The target is the biotin carboxyl carrier protein of acetyl-CoA carboxylase from Saccharopolyspora.

Target sequence: MSTVEAHVPGVFYRRPSPDAAPFIEAGSVVEAGQTIALIEIMKTFNEVKADKSCRVSKILLDDGDEVDVGQTMFEVDEP

Starting nanobody, numbered sequentially rather than by an antibody scheme: QVQLQESGGGLVQAGGSLRLSCAASERSSNRSTMGWFRQAPGREREFLAQISWKRGSTYYAESVKDRTTISRDNAKNTVYLEMNNLNADDTGIYFCAALVRPPDDKGETELYWGQGTQVTVSS

A model of the two together, with the target as the first chain:
């Protein structure tokens, strides 16, 4: 089990917009470079990308949650 | 709705420091972060720093992080910006900003601005 930690602080979102489906769900298999969340800093949206292929086993935050640098956002395992 | 009032601007000499204050008049309290921007003549507003209101976590623009400090005083509902080693390129209008989440957590965040305070760096 590995984790994906925030590289910037801000407001976390699971989806690209309020009306859209989430980028991923628990159980999703993702590829390197795939966007899996956004972090908002003063209305600038920063993409959170998977750094390698993995399966997202747990999503620890919801839309609108604050996140700090180094805080775990996802648990991941082998695809 | 939040109203923001900056203070502490004025004329400073090159090599000097500024310390700005931003008092917030908060009516409803889903404020997430506060921060500072600046705007030099003929340029777009530039992000400088933000601070998380609940957690106090800070984040700085790379260009200024080595000489800039953002801080807060929650009891006074006030945010501060300190910047050292000023030069002529630091001249501009400095704006306080607040990012506010809607009370029901279902709408988009809103960014509120103060009126700005002028900082002029002379040689």
């Amino acid at each position: 089990m590995s984790t994906v930690e925030a590289h910037v602080p801000g407001v976390f979102y699971r989806r690209p917009s309020p009306d859209a489906a989430p980028f991923i769900e628990a159980g999703s298999v993702v590829e390197a470079g795939q966007t899996i969340a956004l972090i908002e800093i003063m209305k600038t949206f920063n993409e959170v990308k998977a750094d390698k292929s993995c399966r997202v086993s747990k999503i620890l935050l919801d839309d609108g949650d604050e996140v700090d640098v180094g805080q775990t956002m996802f648990e991941v395992d082998e695809p | 709705q939040v109203q923001l009032q900056e203070s502490g601007g004025g004329l400073v000499q090159a090599g000097g420091s500024l310390r700005l204050s931003c008092a917030a008049s908060e009516r409803s309290s889903n404020r997430s972060t506060m921060g500072w921007f600046r705007q030099a003549p003929g340029r777009e507003r530039e992000f400088l720093a933000q601070i998380s209101w609940k957690r106090g976590s800070t984040y700085y623009a790379e260009s200024v992080k080595d000489r800039t400090t953002i801080s807060r005083d929650n009891a006074k509902n006030t945010v501060y910006l300190e910047m050292n080693n000023l030069n002529a390129d630091d001249t501009g209008i400095y704006f306080c900003a607040a990012l506010v989440r809607p009370p029901d957590d279902k709408g988009e965040t809103e960014l509120y601005w103060g009126q700005g305070t002028q900082v002029t760096v002379s040689s």

Every structure and binding outcome here comes from computation, not from experiment.

Q: In the binder's CDR3, Thr109 hydrogen-bonds to target Glu40 and Lys43. If the running best acquires threonine 109 to lysine, which way would predicted binding move?

A: Far downward, most likely. The mutant has no reliably modelled placement, so its contacts are unknown. Lysine may be too long to replace threonine's short hydrogen bonds, and it would bring positive charge near target Lys43.

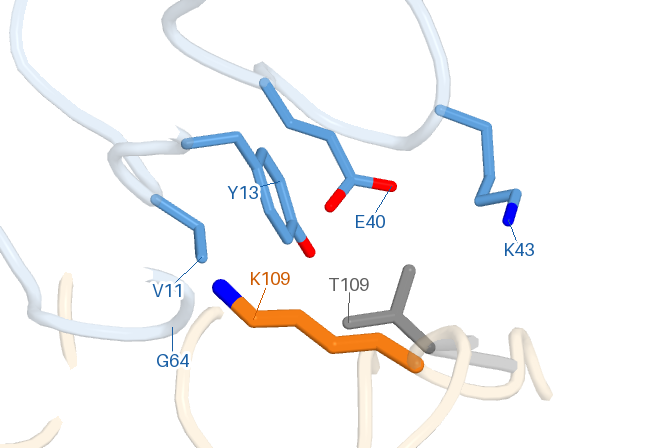
Threonine 109 to lysine, overlaid on the earlier pose near target Glu40 and Lys43, with the old side chain gray, the new one orange and target residues blue. In every panel, a dashed line is a polar contact in that particular model; the text counts only contacts that most of the models share.

Q: Binder Ser32 in CDR1 grazes target Val11 and Glu66, while Ser52 in CDR2 hydrogen-bonds to that glutamate. Good or bad for predicted binding: serine 32 to glycine with serine 52 to glycine?

A: Neither, and the running best stays. Both glycines only brush Glu66, but the backbones of binder Lys54 and Arg55 gain hydrogen bonds to it, perhaps offsetting the lost one.

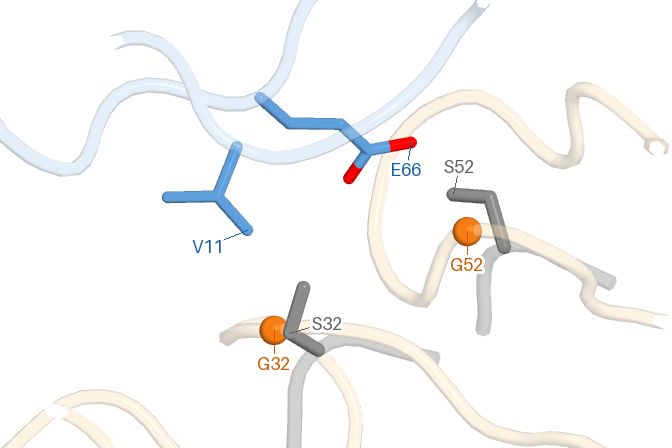
Serines 32 and 52 to glycine, with target Val11 and Glu66.

Q: Binder Tyr59 in CDR2 rests against target Val8, Pro9 and Ile41, and Leu111 in CDR3 against target Met42 and Lys43. Could you tell me whether tyrosine 59 to tryptophan with leucine 111 to isoleucine improves affinity?

A: No, predicted affinity drops sharply. No dependable complex emerges. A larger ring or a differently branched chain could spoil close nonpolar packing, but neither mutation is tested alone.

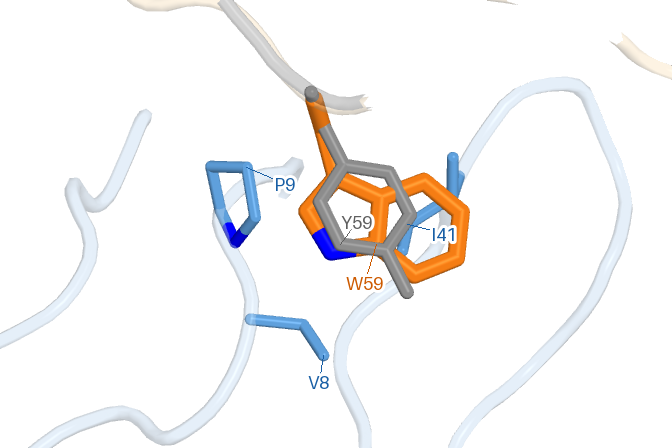
Tyrosine 59 to tryptophan, with target Val8, Pro9 and Ile41.

Q: Binder Gly35 in CDR1 just reaches target Met42, and Leu99 in CDR3 lies against target Glu40, Met42 and Lys43. Does glycine 35 to valine with leucine 99 to proline leave binding unchanged?

A: No, predicted binding falls steeply. The binder's position becomes uncertain. Valine may crowd its neighbours, and proline may distort the base of CDR3.

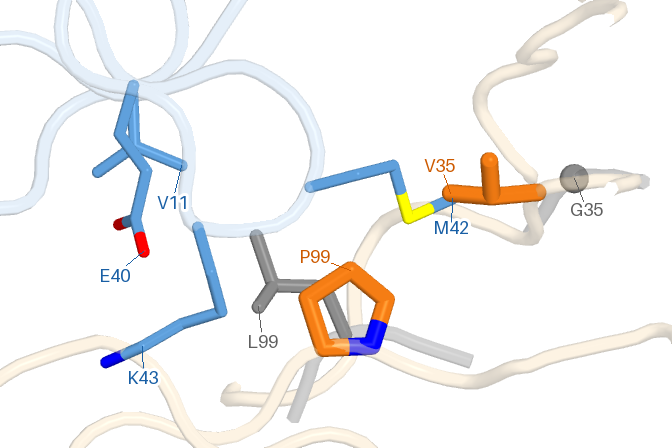
Glycine 35 to valine and leucine 99 to proline, overlaid on the earlier pose near target Glu40, Met42 and Lys43.

Q: Binder Gly35 makes only glancing contact with target Met42. Does the glycine 35 to glutamate mutant lose affinity?

A: Yes, a large loss is predicted, with no trustworthy arrangement to inspect. This position probably has little room for a side chain, especially a charged one beside a nonpolar methionine.

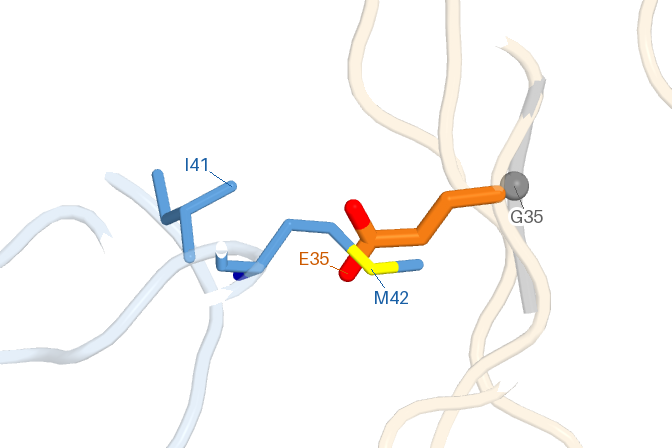
Glycine 35 to glutamate, overlaid on the earlier pose near target Ile41 and Met42.

Q: Binder Tyr59 covers target Val8, Pro9 and Ile41. If the running best acquires tyrosine 59 to arginine, which way would predicted binding move?

A: Steeply downward, most likely. The binder cannot be placed with confidence. A flexible, charged chain is presumably a poor substitute for a flat ring on this nonpolar patch.

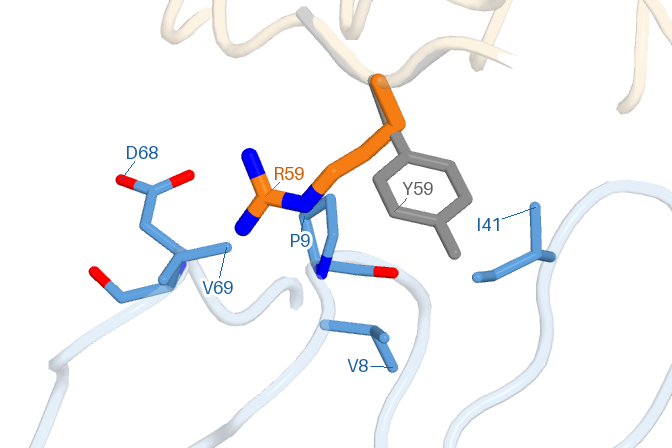
Tyrosine 59 to arginine, overlaid on the earlier pose near target Val8, Pro9 and Ile41.

Q: Binder Gly107 in CDR3 has no consistent contact with the target. Good or bad for predicted binding: glycine 107 to arginine?

A: Good, and this mutant becomes the running best. Arg107 lies against target Asp63 and forms a salt bridge with it. That added contact appears to outweigh the like charge of nearby target Arg15.

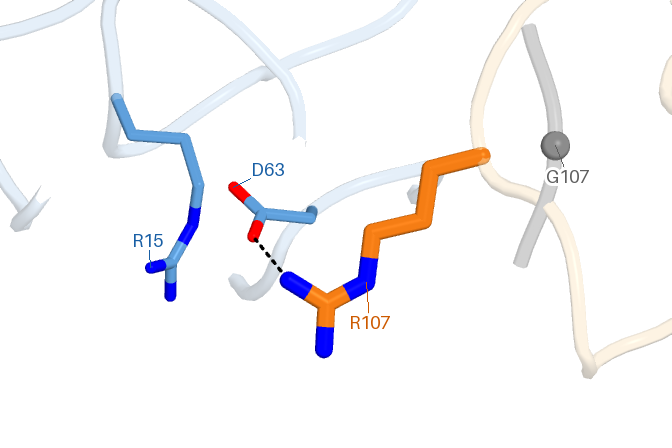
Glycine 107 to arginine, with target Arg15 and Asp63.

Q: Binder Glu108 has no lasting target contact, while its neighbour Thr109 hydrogen-bonds to target Glu40 and Lys43. Could you tell me whether glutamate 108 to arginine with threonine 109 to serine improves affinity?

A: Yes, predicted affinity improves, and both mutations join the running best. Arg108 meets target Pro18 and forms a salt bridge with target Asp19. Ser109 keeps the bond to Glu40 and its own backbone's bond to Lys43. The new charge pair is a plausible cause, though the two mutations are not separated.

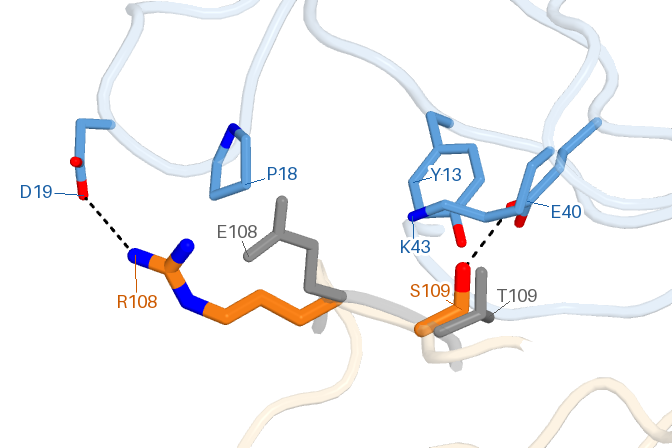
Glutamate 108 to arginine and threonine 109 to serine, with target Pro18, Asp19, Glu40 and Lys43.

Q: Binder Tyr59 still sits on target Val8, Pro9 and Ile41. Does tyrosine 59 to asparagine leave binding unchanged?

A: No, predicted binding goes far down, and the modelled complex is unreliable. Asparagine is probably too small and polar to cover the patch as tyrosine does.

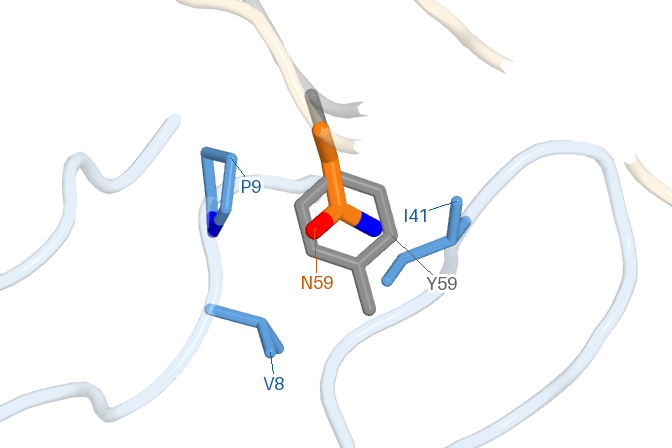
Tyrosine 59 to asparagine, with target Val8, Pro9 and Ile41.

Q: Binder Thr33 in CDR1 skims target Met42, and Tyr59 contacts target Val8, Pro9 and Ile41. Does the mutant with threonine 33 to phenylalanine and tyrosine 59 to isoleucine lose affinity?

A: Yes, predicted affinity falls. Phe33 settles against target Gly10, Val11 and Glu66. Ile59 keeps Val8 and Ile41 but loses Pro9, which binder Ser57 now touches. Losing the tyrosine ring may cost more than these contacts return, although Phe33 could also be responsible.

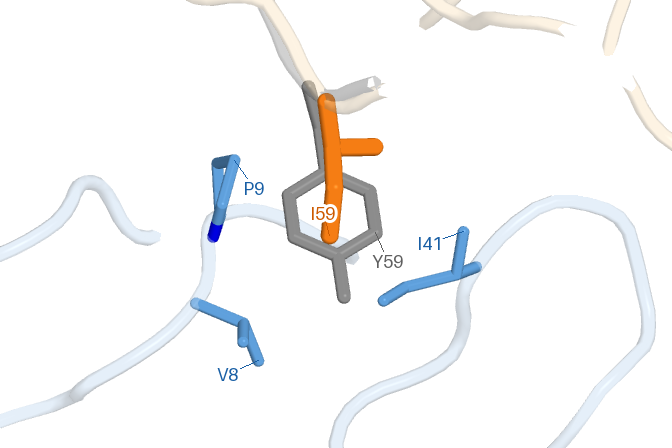
Tyrosine 59 to isoleucine, with target Val8, Pro9 and Ile41.

Q: Binder Thr33 lightly touches target Met42, and Ser57 in CDR2 hydrogen-bonds to target Asp68. If the running best acquires threonine 33 to arginine and serine 57 to leucine, which way would predicted binding move?

A: Far downward, most likely. Arg33 bonds to the backbone of target Gly10 and forms a salt bridge with target Glu66, but binder Ser52 and Arg55 lose their hydrogen bonds to Glu66. Leu57 touches Asp68 without bonding to it. The new salt bridge seems a poor trade for CDR2's polar network.

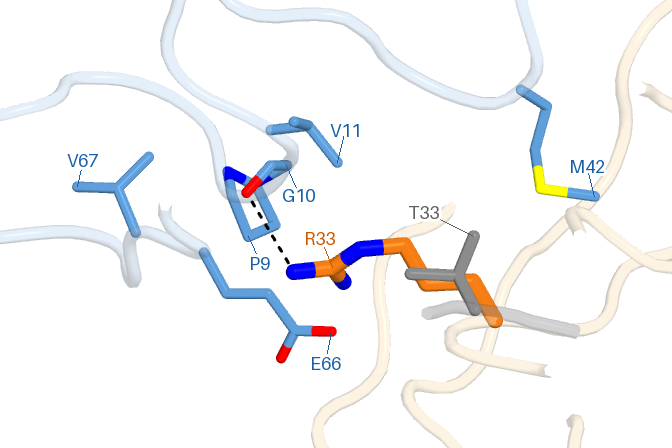
Threonine 33 to arginine, with target Gly10, Met42 and Glu66.

Q: Binder Tyr59 leans on target Val8, Pro9 and Ile41, and binder Leu111 on target Met42 and Lys43. Good or bad for predicted binding: tyrosine 59 to asparagine with leucine 111 to phenylalanine?

A: Very bad, with no credible bound structure. Asparagine alone already causes a large predicted loss, so this says little about Phe111 except that it offers no rescue.

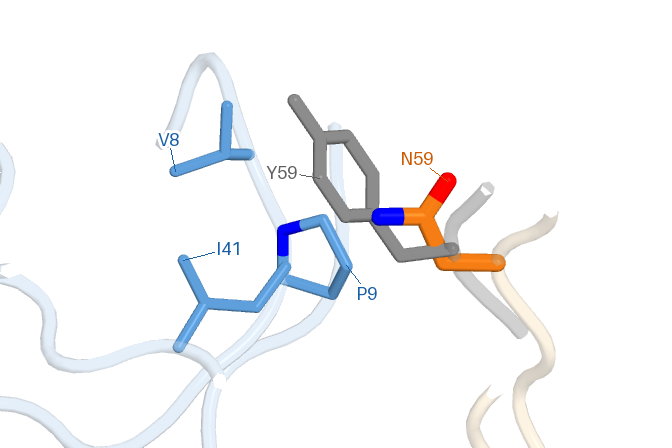
Tyrosine 59 to asparagine, beside target Val8, Pro9 and Ile41.

Q: Binder Ser32 brushes target Val11 and Glu66, and Lys106 in CDR3 grazes target Tyr13, Asp63 and Gly64. Does serine 32 to threonine with lysine 106 to proline leave binding unchanged?

A: No, predicted binding goes up, and both mutations enter the running best. Thr32 makes no persistent contact, while Pro106 forms a main-chain hydrogen bond with the backbone of target Gly64. Binder Thr33 and Leu99 gain packing against target Met42, and binder Arg101 against target Val11, though Tyr59 loses target Val8. Proline may hold CDR3 in a favorable shape, but Thr32 could contribute indirectly.

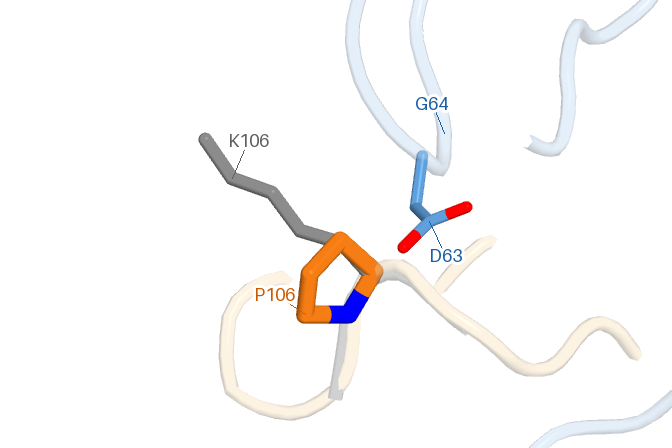
Lysine 106 to proline, with target Asp63 and Gly64.

Q: Binder Ser52 hydrogen-bonds to target Glu66. Does the serine 52 to tyrosine mutant lose affinity?

A: Yes, the predicted loss is large. Tyr52 presses against target Pro9, Gly10 and Glu66 and bonds to the Gly10 backbone. However, the hydrogen bond to Glu66 disappears, as does binder Arg101's packing there. Since glycine at 52 is tolerated in an earlier pair, bulk is a likelier problem than the missing bond alone.

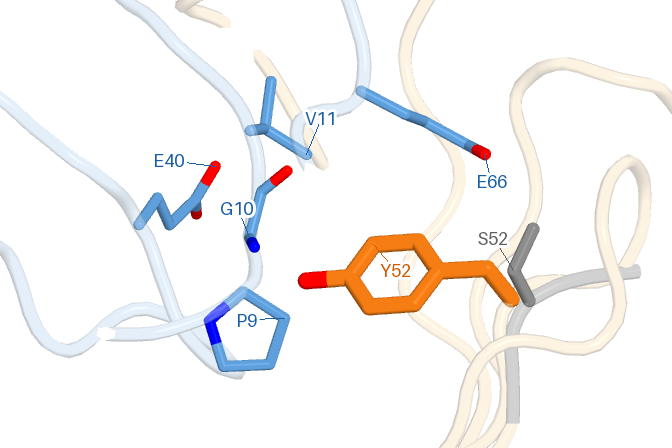
Serine 52 to tyrosine, with target Pro9, Gly10 and Glu66.

Q: Binder Ser52 bonds to target Glu66, while binder Arg108 touches target Pro18 and pairs with target Asp19. Could you tell me whether serine 52 to alanine with arginine 108 to histidine improves affinity?

A: No, predicted affinity drops. Ala52 hardly reaches Glu66, and His108 keeps Pro18 but lacks the salt bridge. The earlier tolerance of glycine at 52 points tentatively to the shorter, mostly neutral histidine.

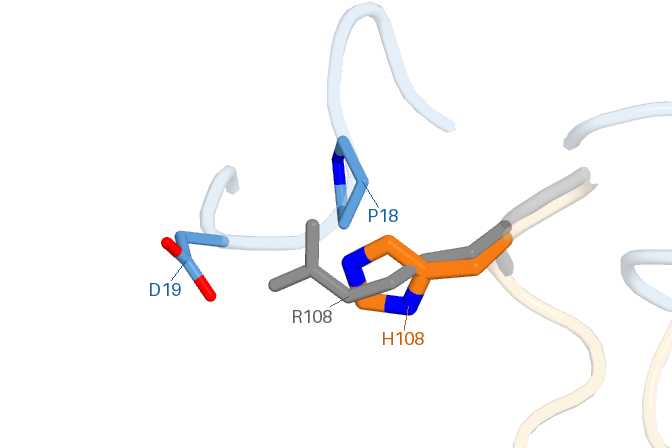
Arginine 108 to histidine, with target Pro18 and Asp19.

Q: Binder Leu99 lies against target Glu40, Met42 and Lys43, and binder Ser109 hydrogen-bonds to Glu40 and Lys43. If the running best acquires leucine 99 to serine and serine 109 to arginine, which way would predicted binding move?

A: Sharply downward, most likely. Ser99 retains only faint contact with Met42, and Arg109 rests on target Val11 and Glu40 without the old hydrogen bonds. Binder Arg101 also loses its bond to the target Gly64 backbone. Lost packing and a crowded loop may both contribute.

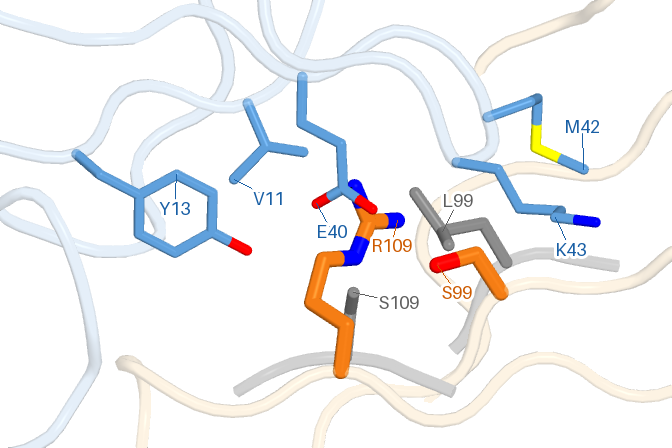
Leucine 99 to serine and serine 109 to arginine, with target Val11, Glu40, Met42 and Lys43.

The overall best carries serine 32 to threonine, lysine 106 to proline, glycine 107 to arginine, glutamate 108 to arginine and threonine 109 to serine. It is predicted to bind far better than the starting nanobody, with a confidently modelled interface.

Final sequence: QVQLQESGGGLVQAGGSLRLSCAASERSSNRTTMGWFRQAPGREREFLAQISWKRGSTYYAESVKDRTTISRDNAKNTVYLEMNNLNADDTGIYFCAALVRPPDDPRRSELYWGQGTQVTVSS

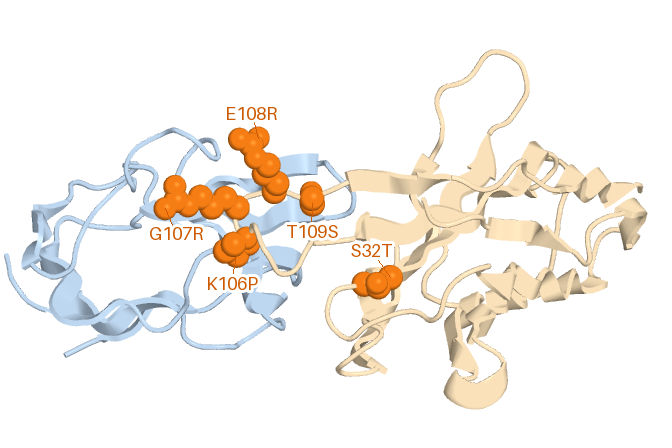
The whole final complex, with the target pale blue, the binder pale orange and side chains that differ from the start as orange spheres.

The predictions favor a nonpolar centre around target Ile41 and Met42, supplied by binder framework residues Phe37 and Phe47 together with Thr33, Leu99 and Leu111. They favor glycine at binder position 35 and tyrosine at 59, over target Pro9 and Ile41. Every mutant that replaces either fares worse.

Around that centre, they favor small hydroxyl side chains at binder positions 52, 57 and 109, facing target Glu66, Asp68 and Glu40 respectively. Binder Arg55 and Arg101 add salt bridges to Asp68 and Glu66. The improved mutants all alter CDR3, where the preferred combination has proline at 106 beside target Gly64, arginine at 108 reaching target Asp19, and arginine at 107. That last residue first pairs with target Asp63 but lies against target Arg15 and Pro18 in the final model, so its value may not rest on one salt bridge.

The predictions argue against bulk at binder position 52 and long, positive side chains at 109. From paired mutations only, they also discourage giving up Leu99 or Ser57, or enlarging Thr33. New contacts seem to help most when they extend the edge of the interface while preserving its nonpolar centre and the surrounding hydrogen bonds.